Designing a helical minibinder against a gammaproteobacterial toxin

The site on this toxin posed a problem of mixed chemistry. Aliphatic and aromatic side chains lay among arginines, lysines and a histidine, on a surface assembled from strands, loops and helices. A binder had to cover the greasy parts without leaving the neighboring charges cut off from both water and a partner.

Target sequence: MNDKSVRKHIKVTAKARNDLLEIGNFTESKWGRSQRNHYLKQMDEAFNLIGDSPKIGKDRSHVLAGYRSFQQGSHVIYYRESETIEIIRVLHERMDVERHIQKA

Starting binder, a 93-residue minibinder: SAELNRELAPELRAFLNSAADELGGNTPEAQELIDQIVAIMAEDDPGESKESKRRRIVAKIVELAPALTDDPEEADSAVLQMALFLEYLMNRQ

All structures and binding outcomes here came from computer prediction, and none was measured at the bench. The starting design met the target mainly through its fourth helix, from Glu73 to Tyr88, with Arg54 of the third helix also reaching the target's His62. Each trial made substitutions in the best binder so far, the incumbent, and was compared with it.

Trial 1 put methionine in place of Glu73 and arginine in place of Tyr88. The glutamate had rested on the target's Thr13 and hydrogen-bonded to the backbone of Ala14, while the tyrosine lay against Asp96. Computed binding went down sharply, and the pair was dropped. The model could not place the variant reliably. Methionine is a poor substitute for a carboxylate in a hydrogen bond, although the arginine may also have contributed.

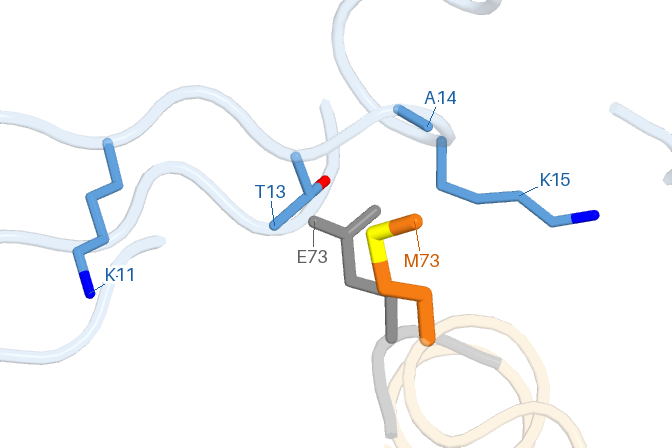
Methionine in place of Glu73 near target Lys11, Thr13, Ala14 and Lys15, with the old side chain gray, the new one orange and target residues blue. Each close-up shows one of several predicted models, with close polar atoms joined by dashes; the text follows the consensus of the predictions, so the two can differ.

Trial 2 tested histidine in place of Tyr88, the neighbor of the target's Asp96. The variant ranked higher and became the incumbent. Histidine lay against the target's Val97 instead. The smaller ring may have fitted this edge of the site more comfortably, and as the only substitution it accounted for the predicted gain.

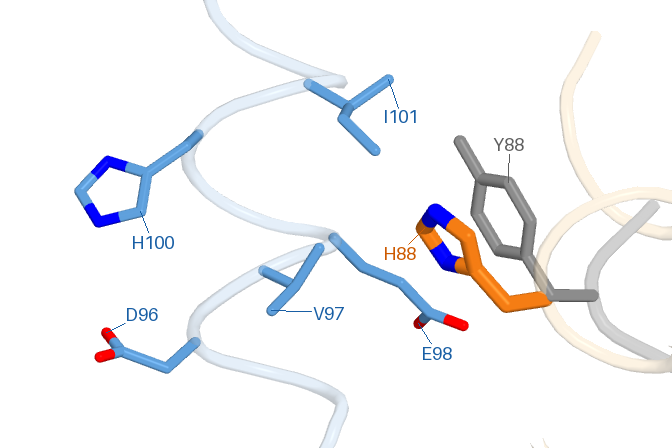
Histidine in place of Tyr88, with target Asp96, Val97, His100 and Ile101.

Trial 3 combined proline in place of Glu74, which had grazed the target's Lys15, with methionine in place of Phe85, which had no lasting contact. The combination was computed to be unfavorable and was discarded. Proline made no steady contact, but methionine reached the target's Val97, His100 and Ile101, and binder Asp76 gained packing against Arg80. These additions did not explain the decline. Proline, lacking a backbone amide hydrogen, may have disturbed the binding helix.

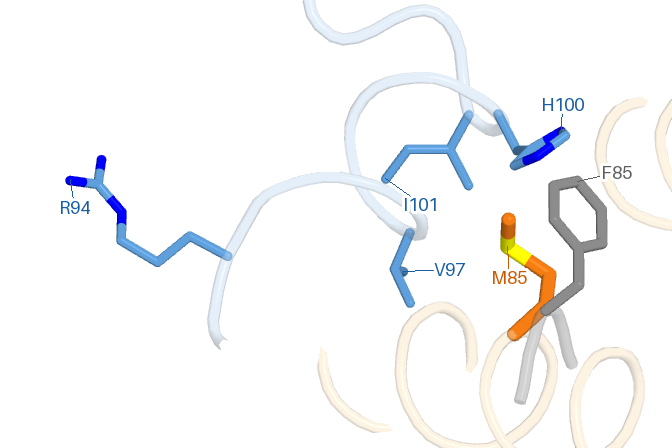
Methionine in place of Phe85, with target Arg94, Val97, His100 and Ile101.

Trial 4 introduced threonine in place of Val79 and lysine in place of Leu84. The valine had touched the target's Leu64, and the leucine its Val63 and Tyr78. By the model, this variant was far less likely to bind, so the incumbent stayed. No dependable complex emerged. Both substitutions brought polar groups to hydrophobic contacts, where shedding water would probably be costly, especially for the charged lysine.

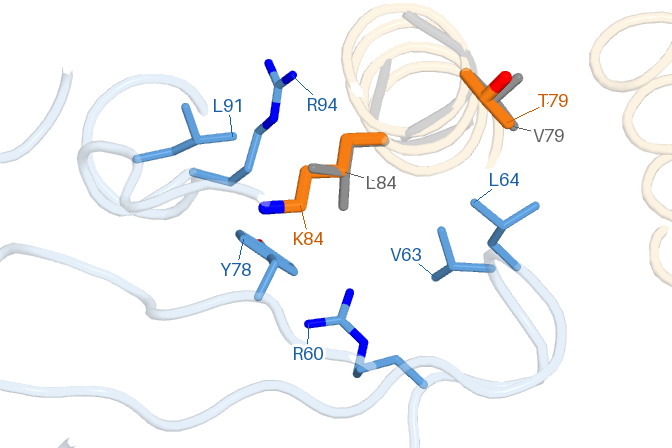
Lysine in place of Leu84 and threonine in place of Val79, laid onto the earlier design's pose, with target Val63, Leu64 and Tyr78.

Trial 5 placed glutamine in place of Glu51, which had no steady contact, and isoleucine in place of Gln81, which had only brushed the target's Arg89. Computed binding went up, and both were carried forward. Gln51 hydrogen-bonded to the backbone of the target's His62, and Ile81 settled against Leu91. Either could have helped, since an amide can donate a hydrogen bond that a carboxylate cannot, and isoleucine offers leucine a nonpolar partner.

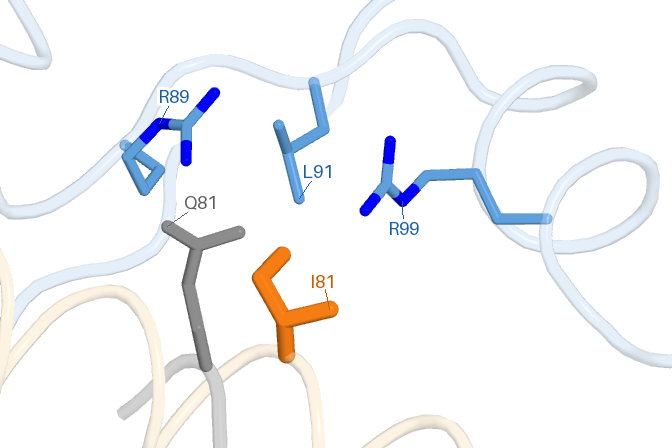
Isoleucine in place of Gln81, with target Arg89, Leu91 and Arg99.

Trial 6 used glutamine in place of Glu11, which had no regular target partner, and glutamate in place of Gln51, the residue bonded to the target's His62 backbone. The ranking hardly moved, and the incumbent was retained. Gln11 touched the target's Ala104, while the bond from position 51 disappeared, as did a contact between binder Leu80 and target Leu64. This hinted that Ile81 had mattered more than Gln51, though Gln11 could have masked a loss.

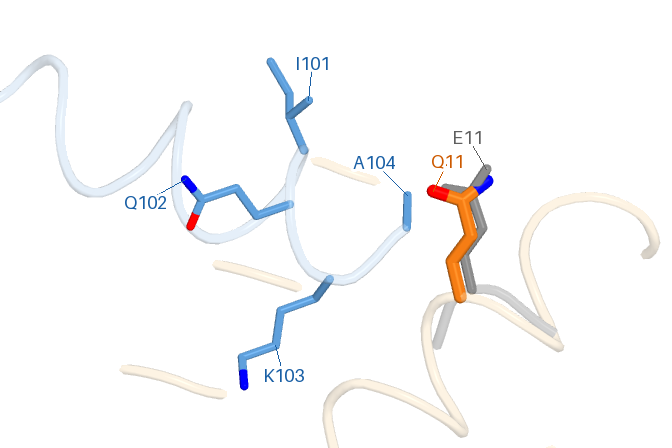
Glutamine in place of Glu11, with target Ile101, Gln102, Lys103 and Ala104.

Trial 7 brought arginine in place of Gln51, alanine in place of Leu84 and glutamine in place of Glu87. Gln51 had bonded to the target's His62 backbone, and Leu84 had covered Val63 and Tyr78. Glu87 had formed a salt bridge with the target's Arg60, hydrogen-bonded to His62 and touched Val63. The variant underperformed badly in silico and was set aside. Its position on the target was uncertain. Removing both hydrophobic bulk and a complementary charge was a plausible cause, but the effects could not be separated.

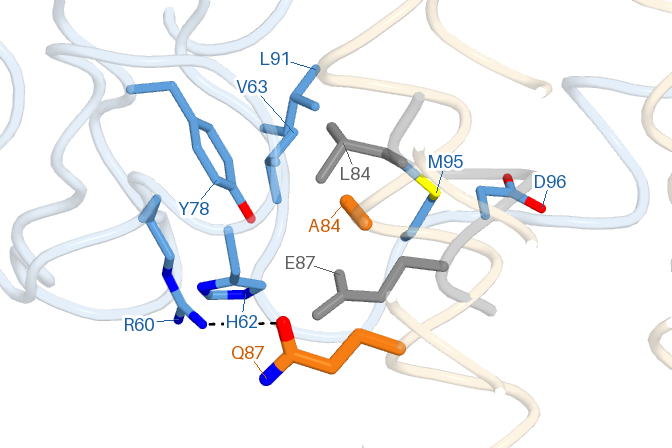
Alanine in place of Leu84 and glutamine in place of Glu87, with target Arg60, His62, Val63 and Tyr78.

Trial 8 tried aspartate in place of Glu11, phenylalanine in place of Val58 and asparagine in place of Glu73. Glu11 had no steady contact, and Val58 lightly touched the target's Val63 and Leu64. In the incumbent, Glu73 formed a salt bridge with the target's Lys11 besides meeting Thr13 and Ala14. This design ranked far lower and was not kept. The model found no convincing arrangement. Asparagine, shorter and neutral, could not keep the salt bridge, and the phenylalanine may have crowded the interface.

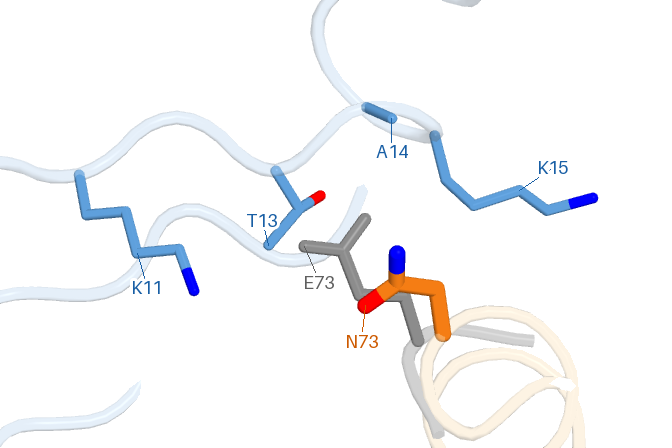
Asparagine in place of Glu73, laid onto the earlier design's pose, with target Lys11, Thr13, Ala14 and Lys15.

Trial 9 set asparagine in place of Ser77 and asparagine in place of Ala83. The serine had hydrogen-bonded to the target's Arg89, and the alanine had sat against Val63. The pair was computed to be strongly unfavorable, leaving the incumbent standing. There was no trustworthy pose to inspect. Both original side chains were small, so the larger amides may have kept the helix from approaching closely.

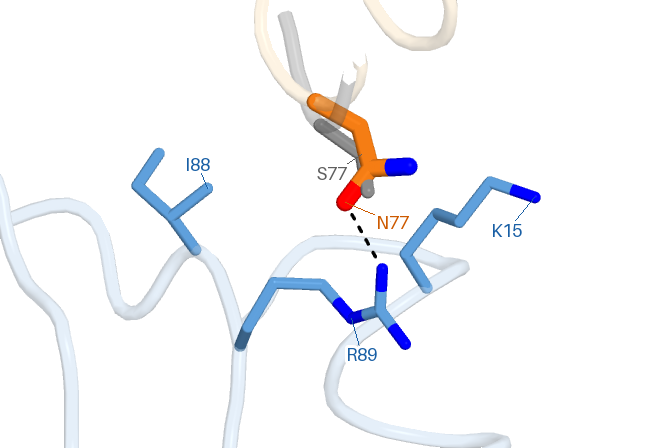
Asparagine in place of Ser77, with target Lys15, Ile88 and Arg89.

Trial 10 involved isoleucine in place of Glu7, phenylalanine in place of Leu80 and lysine in place of His88. Neither Glu7 nor, in this incumbent, His88 held a steady contact, whereas Leu80 nestled among the target's Leu64, Tyr67, Tyr78, Ile88 and Arg89. Computed binding went down steeply, and the variant was abandoned. Phe80 retained only the target's tyrosines, Lys88 touched Val97, and Ile7 had no partner. Binder Glu87 gained packing on the target's His62, while Glu73 lost it on Thr13. The flat ring probably fitted the pocket less well than branched leucine, although it was not tested alone.

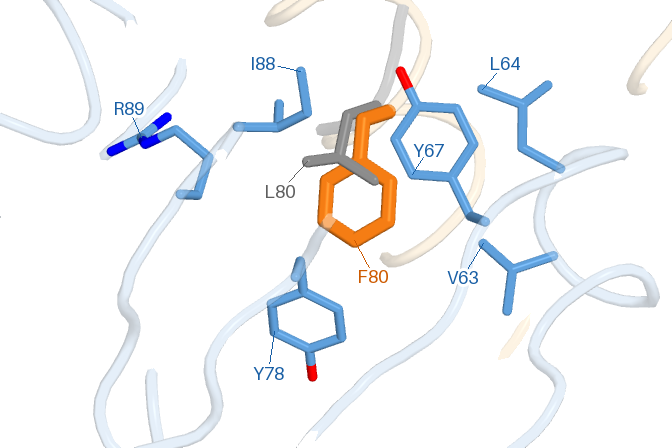
Phenylalanine in place of Leu80, with target Leu64, Tyr67, Tyr78, Ile88 and Arg89.

Trial 11 paired tryptophan in place of Glu22, which had no steady contact, with leucine in place of Ser77, the hydrogen-bond partner of the target's Arg89. The model judged the result much less likely to bind, and it went no further. No clear binding mode appeared. Leucine removed the hydroxyl and, like asparagine, added bulk, suggesting limited room at position 77, though a role for tryptophan remained possible.

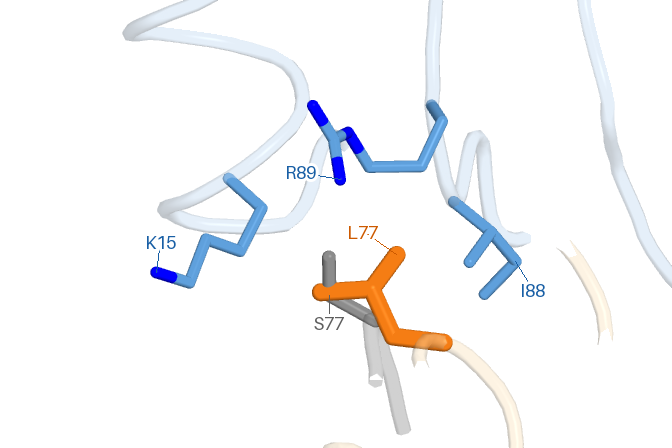
Leucine in place of Ser77, with target Lys15, Ile88 and Arg89.

Trial 12 had aspartate in place of Glu7, which lacked a target partner, and valine in place of Leu80, which occupied the pocket around the target's Tyr67 and Tyr78. It ranked well below the incumbent, which was kept. The complex could not be modelled with confidence. Valine is shorter and less suited to a helix than leucine. Together with the phenylalanine variant, this suggested that the pocket needed a particular shape as well as hydrophobicity.

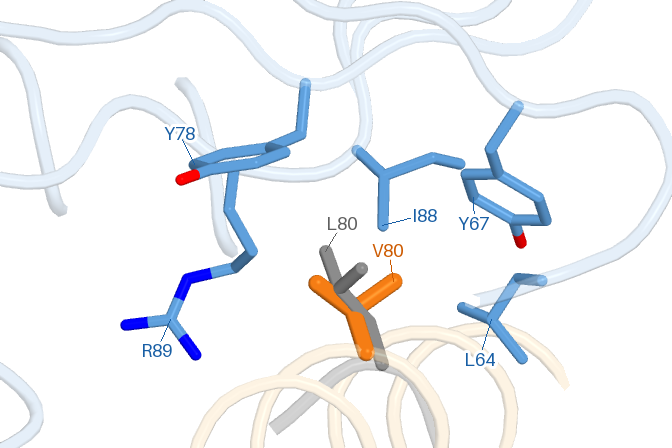
Valine in place of Leu80, with target Leu64, Tyr67, Tyr78, Ile88 and Arg89.

Trial 13 put alanine in place of Phe85, valine in place of Glu87 and tyrosine in place of Arg92. Only Glu87 had been steadily engaged, with the target's Arg60, His62 and Val63. The variant underperformed by a wide margin in silico and was dropped. The binder shifted on the target, with Ala85 skimming Val97 and Tyr92 finding no partner. Val87 still touched the target's Val63 but had lost the salt bridge and hydrogen bond, the likeliest source of the decline.

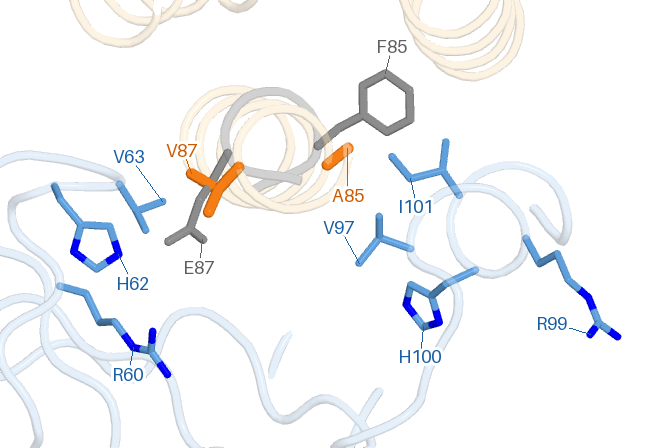
Valine in place of Glu87 and alanine in place of Phe85, with target Arg60, His62, Val63 and Val97.

Trial 14 tested asparagine in place of Phe15, a first-helix residue that lay against the target's Ile101. Computed binding stayed about level, and the substitution was not adopted. Asparagine made no lasting contact, so this outlying hydrophobic interaction appeared dispensable.

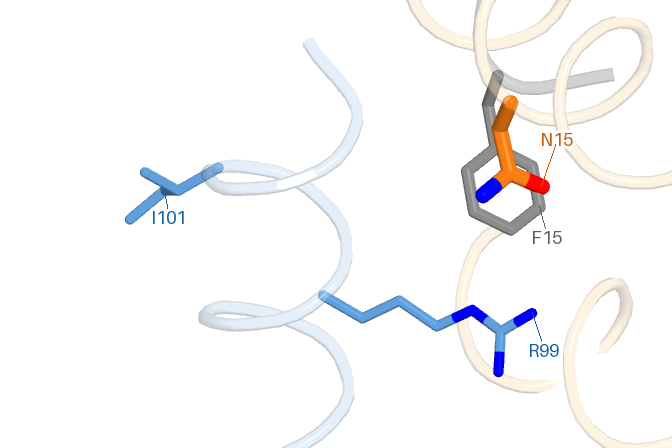
Asparagine in place of Phe15, with target Arg99 and Ile101.

Trial 15 examined serine in place of Arg92, which had no steady hold on the target. The two designs ranked about equally, and the incumbent remained. Serine had no partner either, consistent with this end of the helix lying outside the working interface.

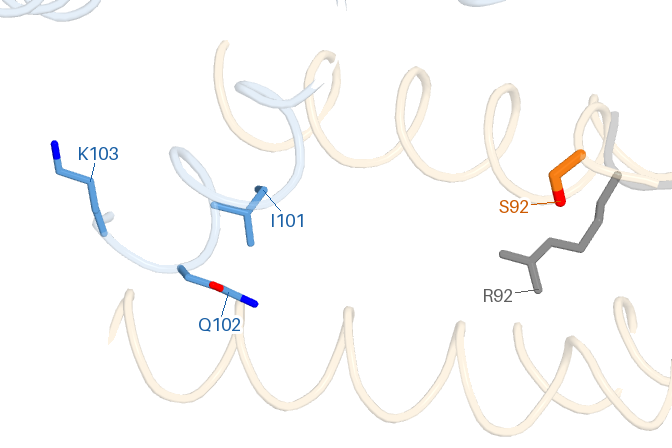
Serine in place of Arg92, with target Ile101, Gln102 and Lys103.

Trial 16 combined asparagine in place of Phe15, tyrosine in place of Ile61 and valine in place of Ala67. Phe15 had touched the target's Ile101, while the other two, in the third helix, had no steady target contact. The variant outperformed the incumbent in silico and replaced it. None of the new residues held onto the target, so contacts did not explain the gain. Since Asn15 alone had been neutral, Tyr61, Val67 or the combination may have acted through the binder's own fold.

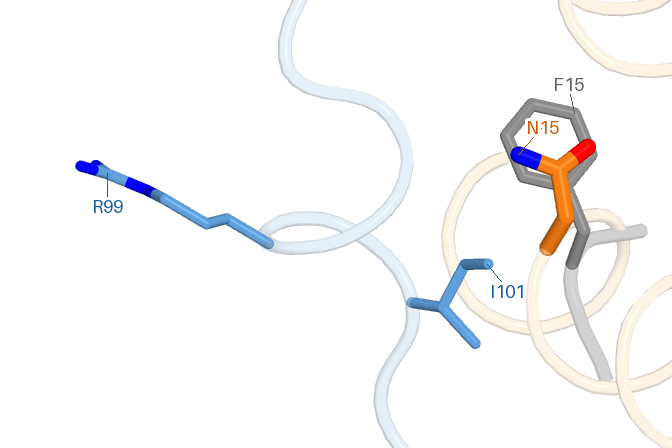
Asparagine in place of Phe15, with target Arg99 and Ile101.

Trial 17 tried arginine in place of Ala83, which sat against the target's Val63. Computed binding went down heavily, and the alanine was kept. The model gave no reliable placement. A long, charged side chain probably had no room against the valine and would have faced repulsion from the target's nearby Arg60. Crowding would also fit the earlier asparagine variant.

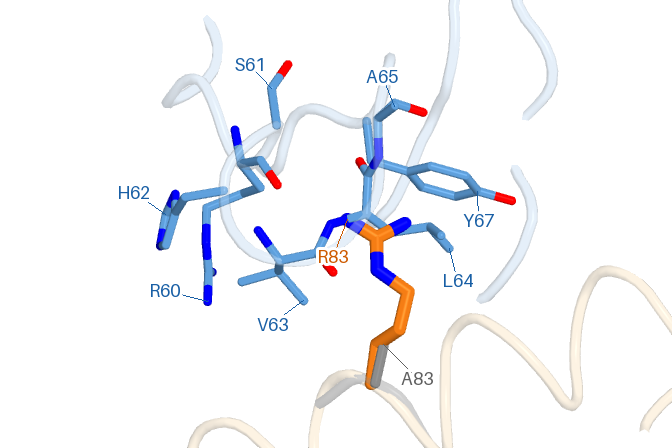
Arginine in place of Ala83, laid onto the earlier design's pose, with target Arg60, His62, Val63 and Leu64.

The best design overall came from trial 16. It carried Asn15, Gln51, Tyr61, Val67, Ile81 and His88, ranked far higher than the starting binder and had a confidently predicted interface.

Final binder: SAELNRELAPELRANLNSAADELGGNTPEAQELIDQIVAIMAEDDPGESKQSKRRRIVAKYVELAPVLTDDPEEADSAVLIMALFLEHLMNRQ

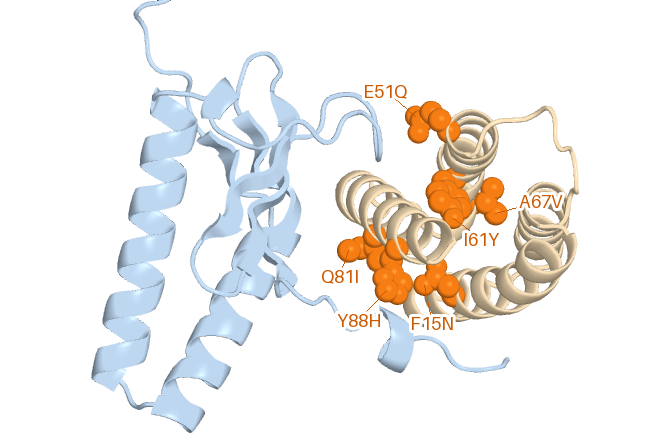
The final complex, with the target pale blue, the binder pale orange and side chains that differ from the start as orange spheres.

The predictions favored a helix with a hydrophobic middle and acidic ends. Binder Leu80 filled the pocket of target Leu64, Tyr67, Tyr78, Ile88 and Arg89. Around it, aliphatic Val79, Ile81 and Leu84 met the target's Leu64, Leu91 and Tyr78, respectively. Small side chains were preferred where the helix seemed to come closest, with Ser77 bonding to the target's Arg89 and Ala83 against its Val63. At one end, Glu73 paired with target Lys11 and the Ala14 backbone, and Asp76, never varied, with Arg80. At the other, Glu87 engaged target Arg60 and His62. Histidine was preferred to tyrosine at binder position 88, although it held no steady contact in the final model.

The predictions argued against neutralizing Glu73 or Glu87, enlarging Ser77 or Ala83, reshaping Leu80, making Val79 or Leu84 polar, and shrinking Leu84. Of these, only the penalty at Ala83 was shown by a lone substitution, and the rest were inferred from combinations.